# Designing a minibinder for the glycine cleavage system H protein

The target is the bacterial glycine cleavage system H protein.

Target sequence: MSEIKQELKYSKEHEWVEVIGDNKVRVGITDYAQNALGDIVFVELPEVDDEVTINDTFGSVESVKAVSDIYSPVSGTVVEVNTSLEDSPELINEDPYGNGWIVVIELNDSSELDELLSSEEYETFIKEEE

Starting binder sequence: PTIEELEELLARISEKIIRVMEKIAAAKDEGSKESRKNKKRLIKLLKFYFKLKYMLMIAKFKERIFNQ

The predicted pose of the binder on its target:
């Protein structure tokens, strides 16, 4: 059973969003997504100061069996990148909501958060995909 | 991972490497921020590619030993 955190917001592309204050959010992929991908072996990360746009790709995750692009759930500027994923991509499998985080983004427009799914809406969404 | 899975992964990574090399070759400003990012990306992809080649070599060797 995939874990879903009640305090987070979600995209339909299976990214989670944590509001962390100071007009910033932390982003990663959900437990559902990492389970579907299997063993993750490589991650392509953006760089600090990169601009990202809602629904555009900014990176990718490679597993043994599949590749998934990472879509930005918000628009903004990348202010932090989890460089531990370069040597330890399996952190996404082991702790997708914690040490498996991918980027911190400083928001251009915080109203974009209202377009994201609540934990309950995301739970319903993934049940329909099962 | 199986030998087949490693071969498929190598094919995917090889195609990414080719596309990144094409972007680098097409760049008019080799000193641009975008060109430097593509060169860094290429280095990371090549490092991963050779790691996969090594894993495949080991997997094929193990298969021959264990299947004899």
């Amino acid at each position: 059973m995939s874990e879903i955190k009640q305090e987070l917001k979600y995209s339909k592309e299976h990214e989670w969003v944590e509001v962390i204050g100071d007009n910033k959010v932390r982003v990663g992929i959900t437990d559902y997504a990492q389970n579907a991908l299997g063993d993750i072996v490589f991650v392509e990360l953006p760089e600090v100061d990169d601009e990202v746009t809602i629904n555009d790709t900014f990176g990718s995750v490679e597993s043994v069996k599949a590749v998934s692009d990472i879509y930005s759930p918000v628009s903004g500027t990348v202010v932090e990148v989890n460089t531990s994923l370069e040597d330890s991509p399996e952190l996404i499998n082991e702790d997708p909501y914690g040490n498996g985080w991918i980027v911190v983004i400083e928001l251009n427009d915080s109203s974009e958060l209202d377009e994201l799914l609540s934990s309950e809406e995301y739970e319903t969404f993934i049940k329909e995909e099962e | 991972p199986t030998i087949e899975e490693l071969e498929e992964l190598l094919a995917r990574i090889s195609e990414k490497i080719i596309r990144v090399m094409e972007k680098i070759a097409a760049a008019k400003d080799e000193g641009s921020k975008e060109s430097r990012k593509n060169k860094k990306r290429l280095i990371k992809l090549l490092k991963f590619y050779f790691k996969l080649k090594y894993m495949l070599m080991i997997a094929k060797f193990k298969e021959r030993i264990f299947n004899q």

All structures and mutation effects described here come from computational prediction, not from measurement.

## Contacts along both binder helices

Trial 1. What do E5D, S14E, I43P and M55E do to the starting binder?

Prediction: The variant scores level with the start, which remains the baseline, the best design so far. Binder Asp5 rests against target Val64 as the longer Glu5 does. The other positions have no stable target contact before or after.

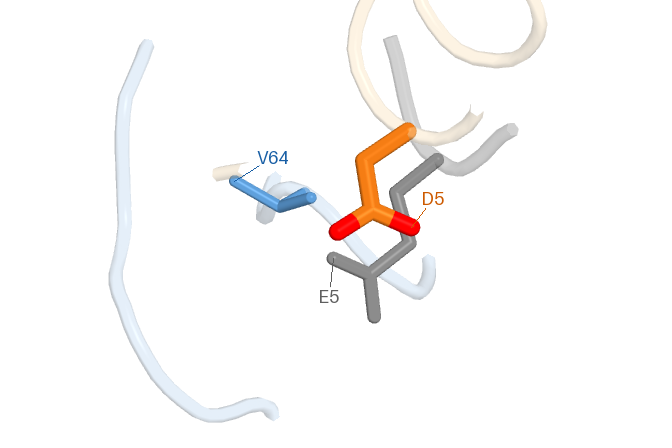
E5D beside target Val64, with the old side chain gray, the new one orange and the target blue. Dashes in these pictures mark polar contacts in a single prediction; the text goes by what most predictions agree on, which may be fewer bonds.

Trial 2. How does the binder fare with E5R, R12I, K37N and F48M?

Prediction: It scores far below the baseline and cannot be placed reliably on the target. In the baseline, binder Arg12 and Lys37 form salt bridges with target Glu62 and Asp50, while binder Phe48 lies against target Val41 and Phe42. Losing two charge pairs and an aromatic ring may all contribute.

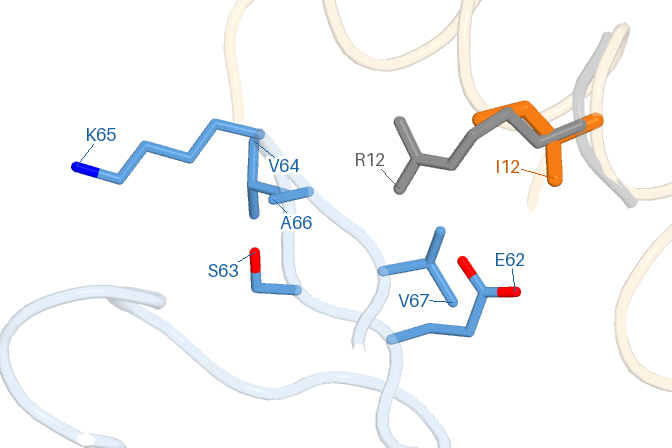
R12I overlaid on the earlier pose, with target Glu62 through Val67.

Trial 3. What about E5K, K40R, R41A and F48L?

Prediction: These mutations are predicted to impair binding greatly, and the new contacts are uncertain. Alanine cannot reproduce binder Arg41's salt bridge to target Glu44, and leucine offers target Val41 and Phe42 less surface than phenylalanine. Neither effect is isolated.

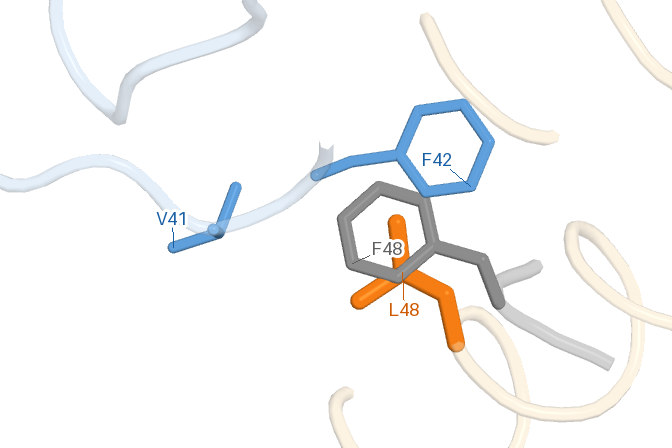
F48L with target Val41 and Phe42.

Trial 4. What follows from L9W, K16Y, R41K and K44H?

Prediction: The design falls far below the baseline, with no dependable binding geometry. Before mutation, binder Lys16 pairs with target Glu44 and Glu62, binder Arg41 with target Glu44, and binder Lys44 with target Glu86. Tyrosine and mostly neutral histidine remove positive charge, which plausibly matters on this acidic surface.

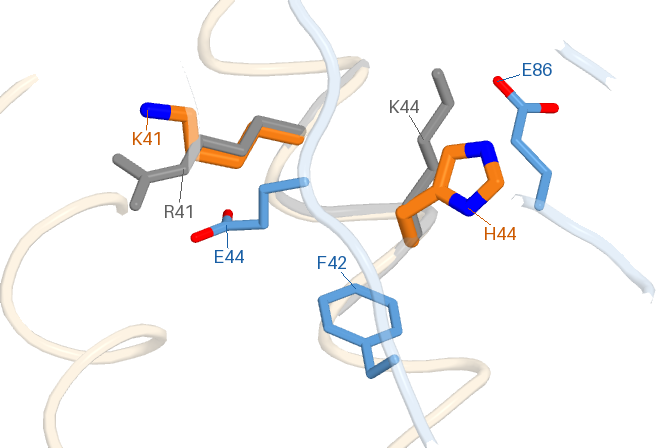
K44H and R41K overlaid on the earlier pose, with target Phe42, Glu44 and Glu86.

Trial 5. How do L9Y and K40S compare with the baseline?

Prediction: They score far below it, leaving the binder's placement unresolved. Binder Leu9 in helix 1 grazes target Val41, Glu62 and Ser63, where tyrosine might be too bulky. In helix 2, serine cannot replace the salt bridge from binder Lys40 to target Glu47. Either could be responsible.

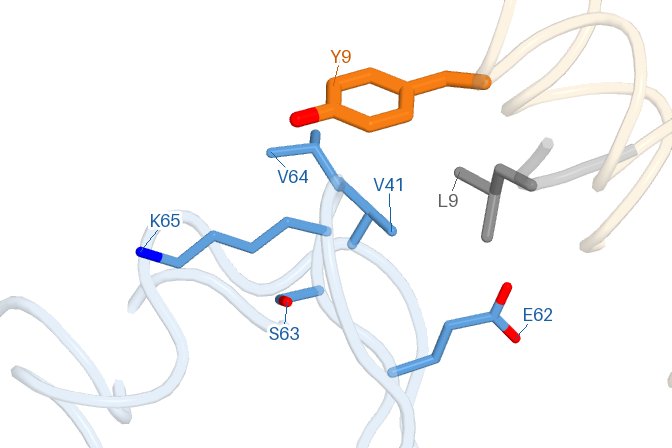
L9Y with target Val41 and Glu62 through Lys65.

## Helix 1 opposite target Glu62 and Val64

Trial 6. What happens with L10I and I13R?

Prediction: The pair is expected to impair binding. Binder Ile13 leans on target Glu62, whereas Arg13 forms a salt bridge with it and touches target Phe42. Binder Leu9 and Arg12 gain packing, but binder Lys16 loses its bridge to Glu62, suggesting competition for that carboxylate. Position 10 stays out of steady contact.

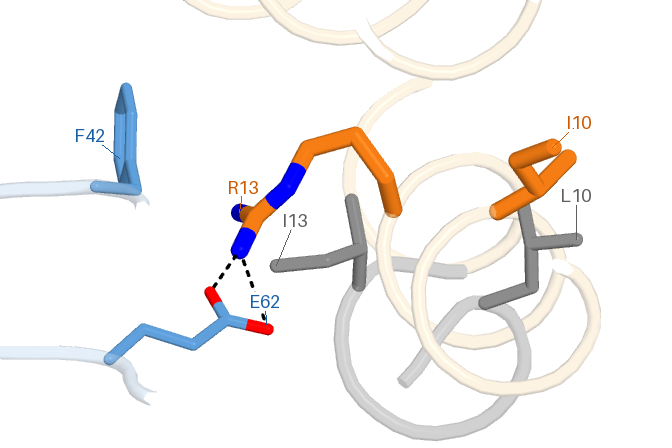
I13R and L10I with target Phe42 and Glu62.

Trial 7. Where do E5K, L9D, R12Q and I13V leave the design?

Prediction: It scores far below the baseline, with no trustworthy arrangement of the complex. Binder Gln12 lacks the charge that pairs with target Glu62, and binder Asp9 could repel that same residue, though the individual effects cannot be separated.

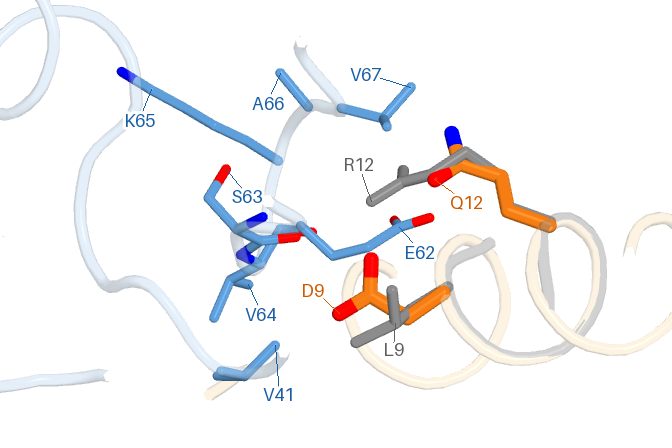
R12Q and L9D overlaid on the earlier pose, with target Val41 and Glu62 through Val67.

Trial 8. What does I13N do alone?

Prediction: It greatly improves predicted binding and becomes the baseline. Unlike Ile13, binder Asn13 has no lasting target contact, but binder Leu9 now settles against target Glu62 and Val64, and binder Arg12 against Glu62. Meanwhile Arg12 lets go of target Ala66, and binder Lys16 loses its bridge to target Glu44. A neutral polar side chain may suit these charged surroundings and let its neighbors fit more closely.

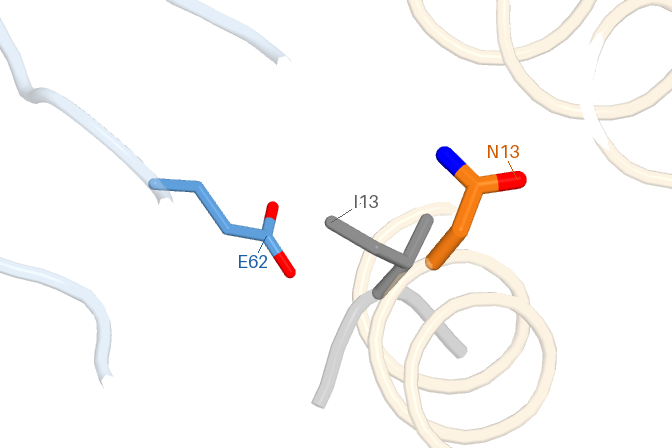
I13N with target Glu62.

Trial 9. What comes of adding E8I and N38D?

Prediction: The variant scores above the baseline, and both mutations carry forward. Binder Ile8 brushes target Val64, where Glu8 has no stable contact, while position 38 in helix 2 has none either way. Trading an acid for a hydrophobic group near valine may help, but the contacts explain little.

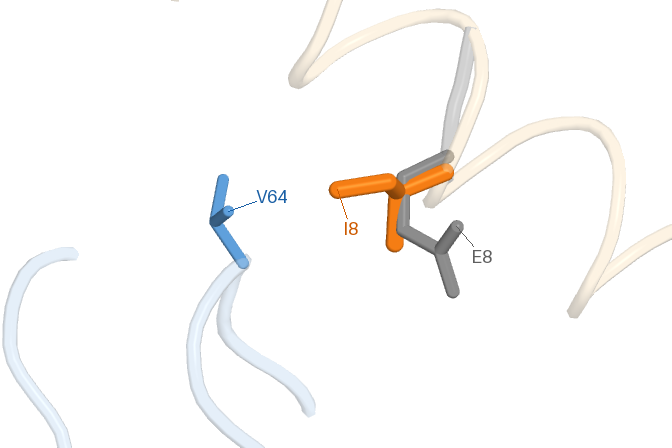
E8I with target Val64.

## The interface rim and beyond

Trial 10. Do E34Q and I43M change anything?

Prediction: Modelled binding is essentially unchanged, and the baseline stays. Neither helix 2 position engages the target consistently, with the old or new side chain.

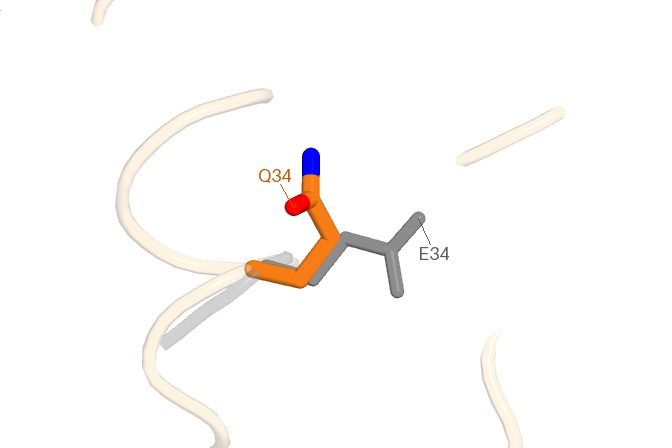
E34Q, with no target residue near enough to draw.

Trial 11. What is the effect of N13Q?

Prediction: It scores on a par with the baseline, so binder Asn13 stays. The longer glutamine just reaches target Phe42 and Glu62. The similar showing of both amides fits a preference for neutral polarity here.

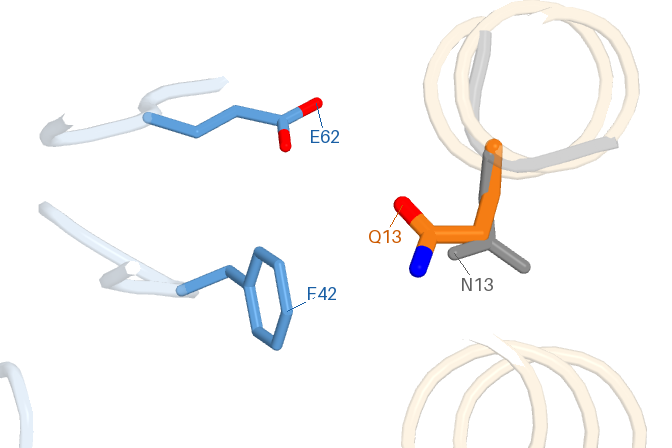
N13Q with target Phe42 and Glu62.

Trial 12. How does the binder respond to F50G?

Prediction: There is no appreciable change, and the mutation is not kept. Neither Phe50 nor Gly50 in binder helix 2 holds a target contact. Glycine generally destabilizes helices, but no such cost shows in this comparison.

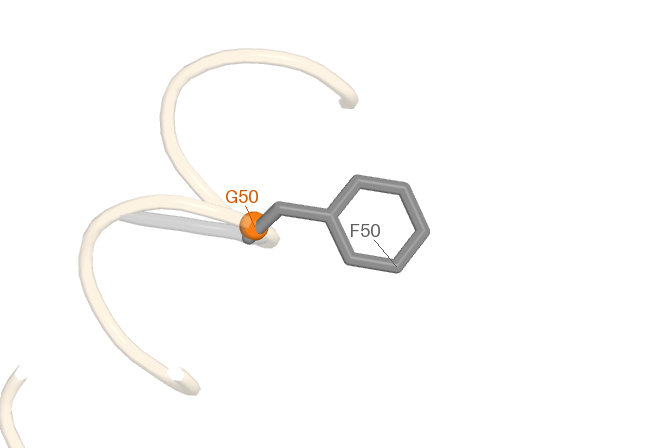
F50G, with no target residue within drawing range.

Trial 13. What do P1M, E5D, R36N and K40R do together?

Prediction: They are predicted to improve binding, and all four join the baseline. Binder Met1 nestles against target Val64, whereas Pro1 by this stage has no steady contact. Binder Asp5 still meets Val64, binder Arg40 keeps the bridge to target Glu47, and position 36 remains unengaged. Binder Lys16 regains its bridge to target Glu44, while binder Arg12 loses packing against target Glu62. The new hydrophobic contact and restored bridge may help, but no single mutation can be credited.

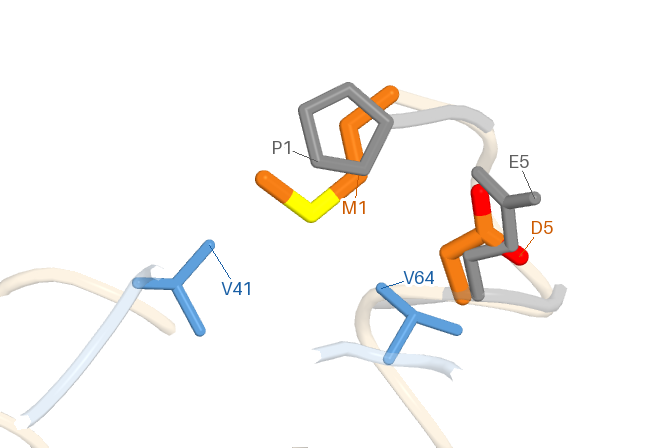
E5D and P1M with target Val41 and Val64.

Trial 14. And L6Y, S14E, F50G and I65L?

Prediction: The result roughly matches the baseline, which is retained. None of these positions makes a persistent target contact before or after. Binder Met1 gains packing against target Val41, without a net benefit.

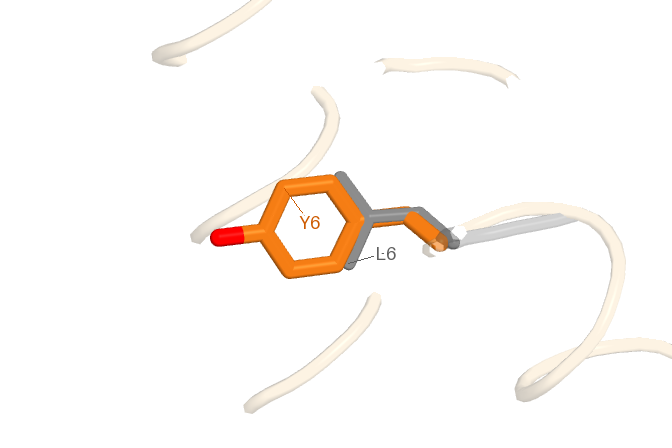
L6Y, with no target residue close enough to show.

## Binder arginines opposite target Glu62 and Glu44

Trial 15. What does R12G do?

Prediction: It scores below the baseline. Binder Arg12 forms a salt bridge with target Glu62, hydrogen bonds to the backbone of target Ser63 and Val64, and lies against target Val67. Glycine keeps none of these, which likely explains the loss.

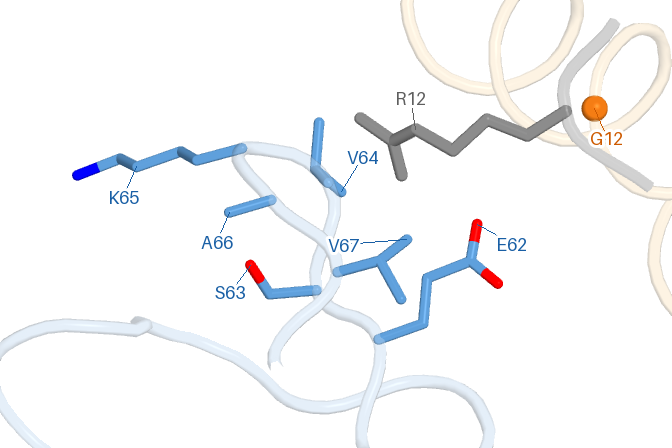
R12G with target Glu62 through Val67.

Trial 16. How about R12A with R41K?

Prediction: Computed binding is greatly impaired. Binder Ala12 only skims target Glu62, and binder Lys41 scarcely reaches target Glu44, so both salt bridges disappear. Lysine keeps the charge but is shorter than arginine. Its share of the loss is not isolated.

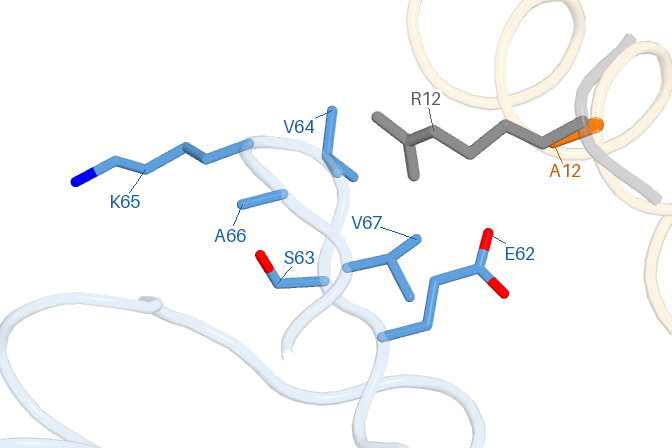
R12A with target Glu62 through Val67.

Trial 17. Where does R12M land?

Prediction: It scores far below the baseline. Binder Met12 rests on target Glu62 but supplies neither the salt bridge nor the backbone hydrogen bonds, suggesting that arginine's charged tip matters more than its length. The contacts do not explain why methionine fares worse than glycine.

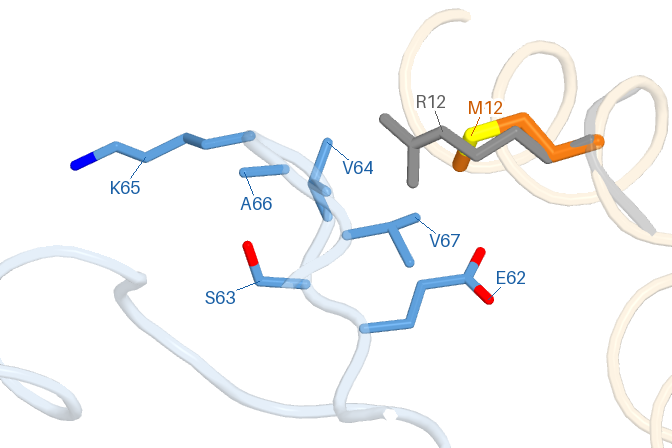
R12M with target Glu62 through Val67.

Trial 18. What results from R41H?

Prediction: The variant scores about even with the baseline, so binder Arg41 stays. Histidine replaces the salt bridge to target Glu44 with a hydrogen bond, and binder Lys16 adds packing against that glutamate. A polar contact may be enough here.

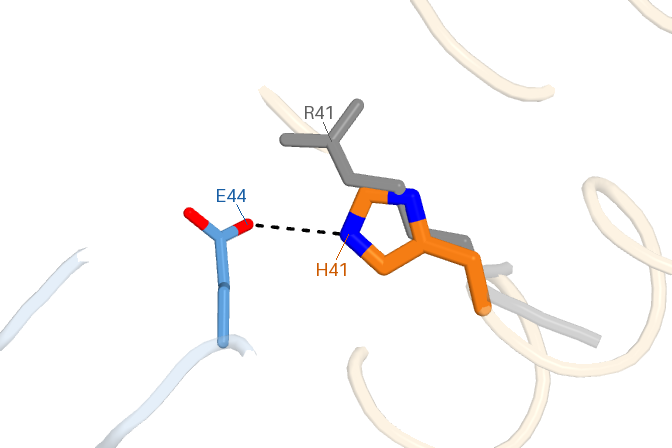
R41H with target Glu44.

## The whole interface

The best design comes from trial 13 and carries P1M, E5D, E8I, I13N, R36N, N38D and K40R. It scores far above the start, with a confidently predicted interface.

Final binder sequence: MTIEDLEILLARNSEKIIRVMEKIAAAKDEGSKESNKDKRRLIKLLKFYFKLKYMLMIAKFKERIFNQ

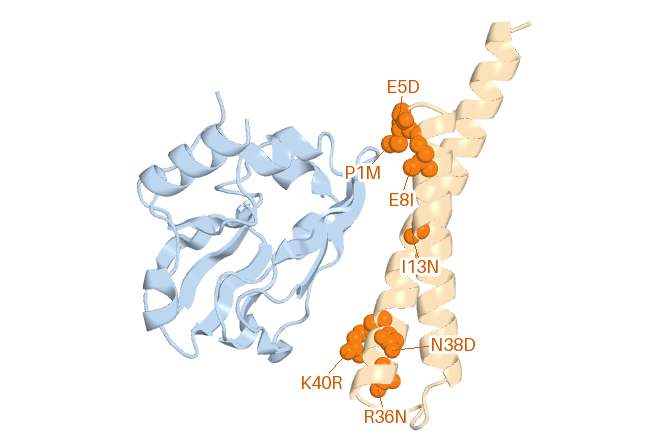
The final complex, with the target pale blue, the binder pale orange and side chains that differ from the start as orange spheres.

The predictions favor positive side chains facing the target's acids. The firmest case is binder Arg12, which engages target Glu62 and the neighboring backbone. Further salt bridges run from binder to target: Lys16 to Glu44 and Glu62, Lys37 to Asp50, Arg40 to Glu47, Arg41 to Glu44, Lys44 to Glu86, and Lys47 to Asp87. Of these, only Arg41 is tested alone, and histidine does about as well.

The favored design also covers the target's nonpolar residues: binder Leu45 and Phe48 meet target Phe42, binder Leu9 and Phe48 meet target Val41, and binder Met1, Asp5 and Leu9 meet target Val64. At binder position 13, the predictions prefer a neutral amide, asparagine or glutamine.

They argue against replacing binder Arg12. More tentatively, since these mutations come in groups, they disfavor large aromatics or an acid at binder position 9, arginine at 13, smaller side chains at 48, and removing positive charges that face the target.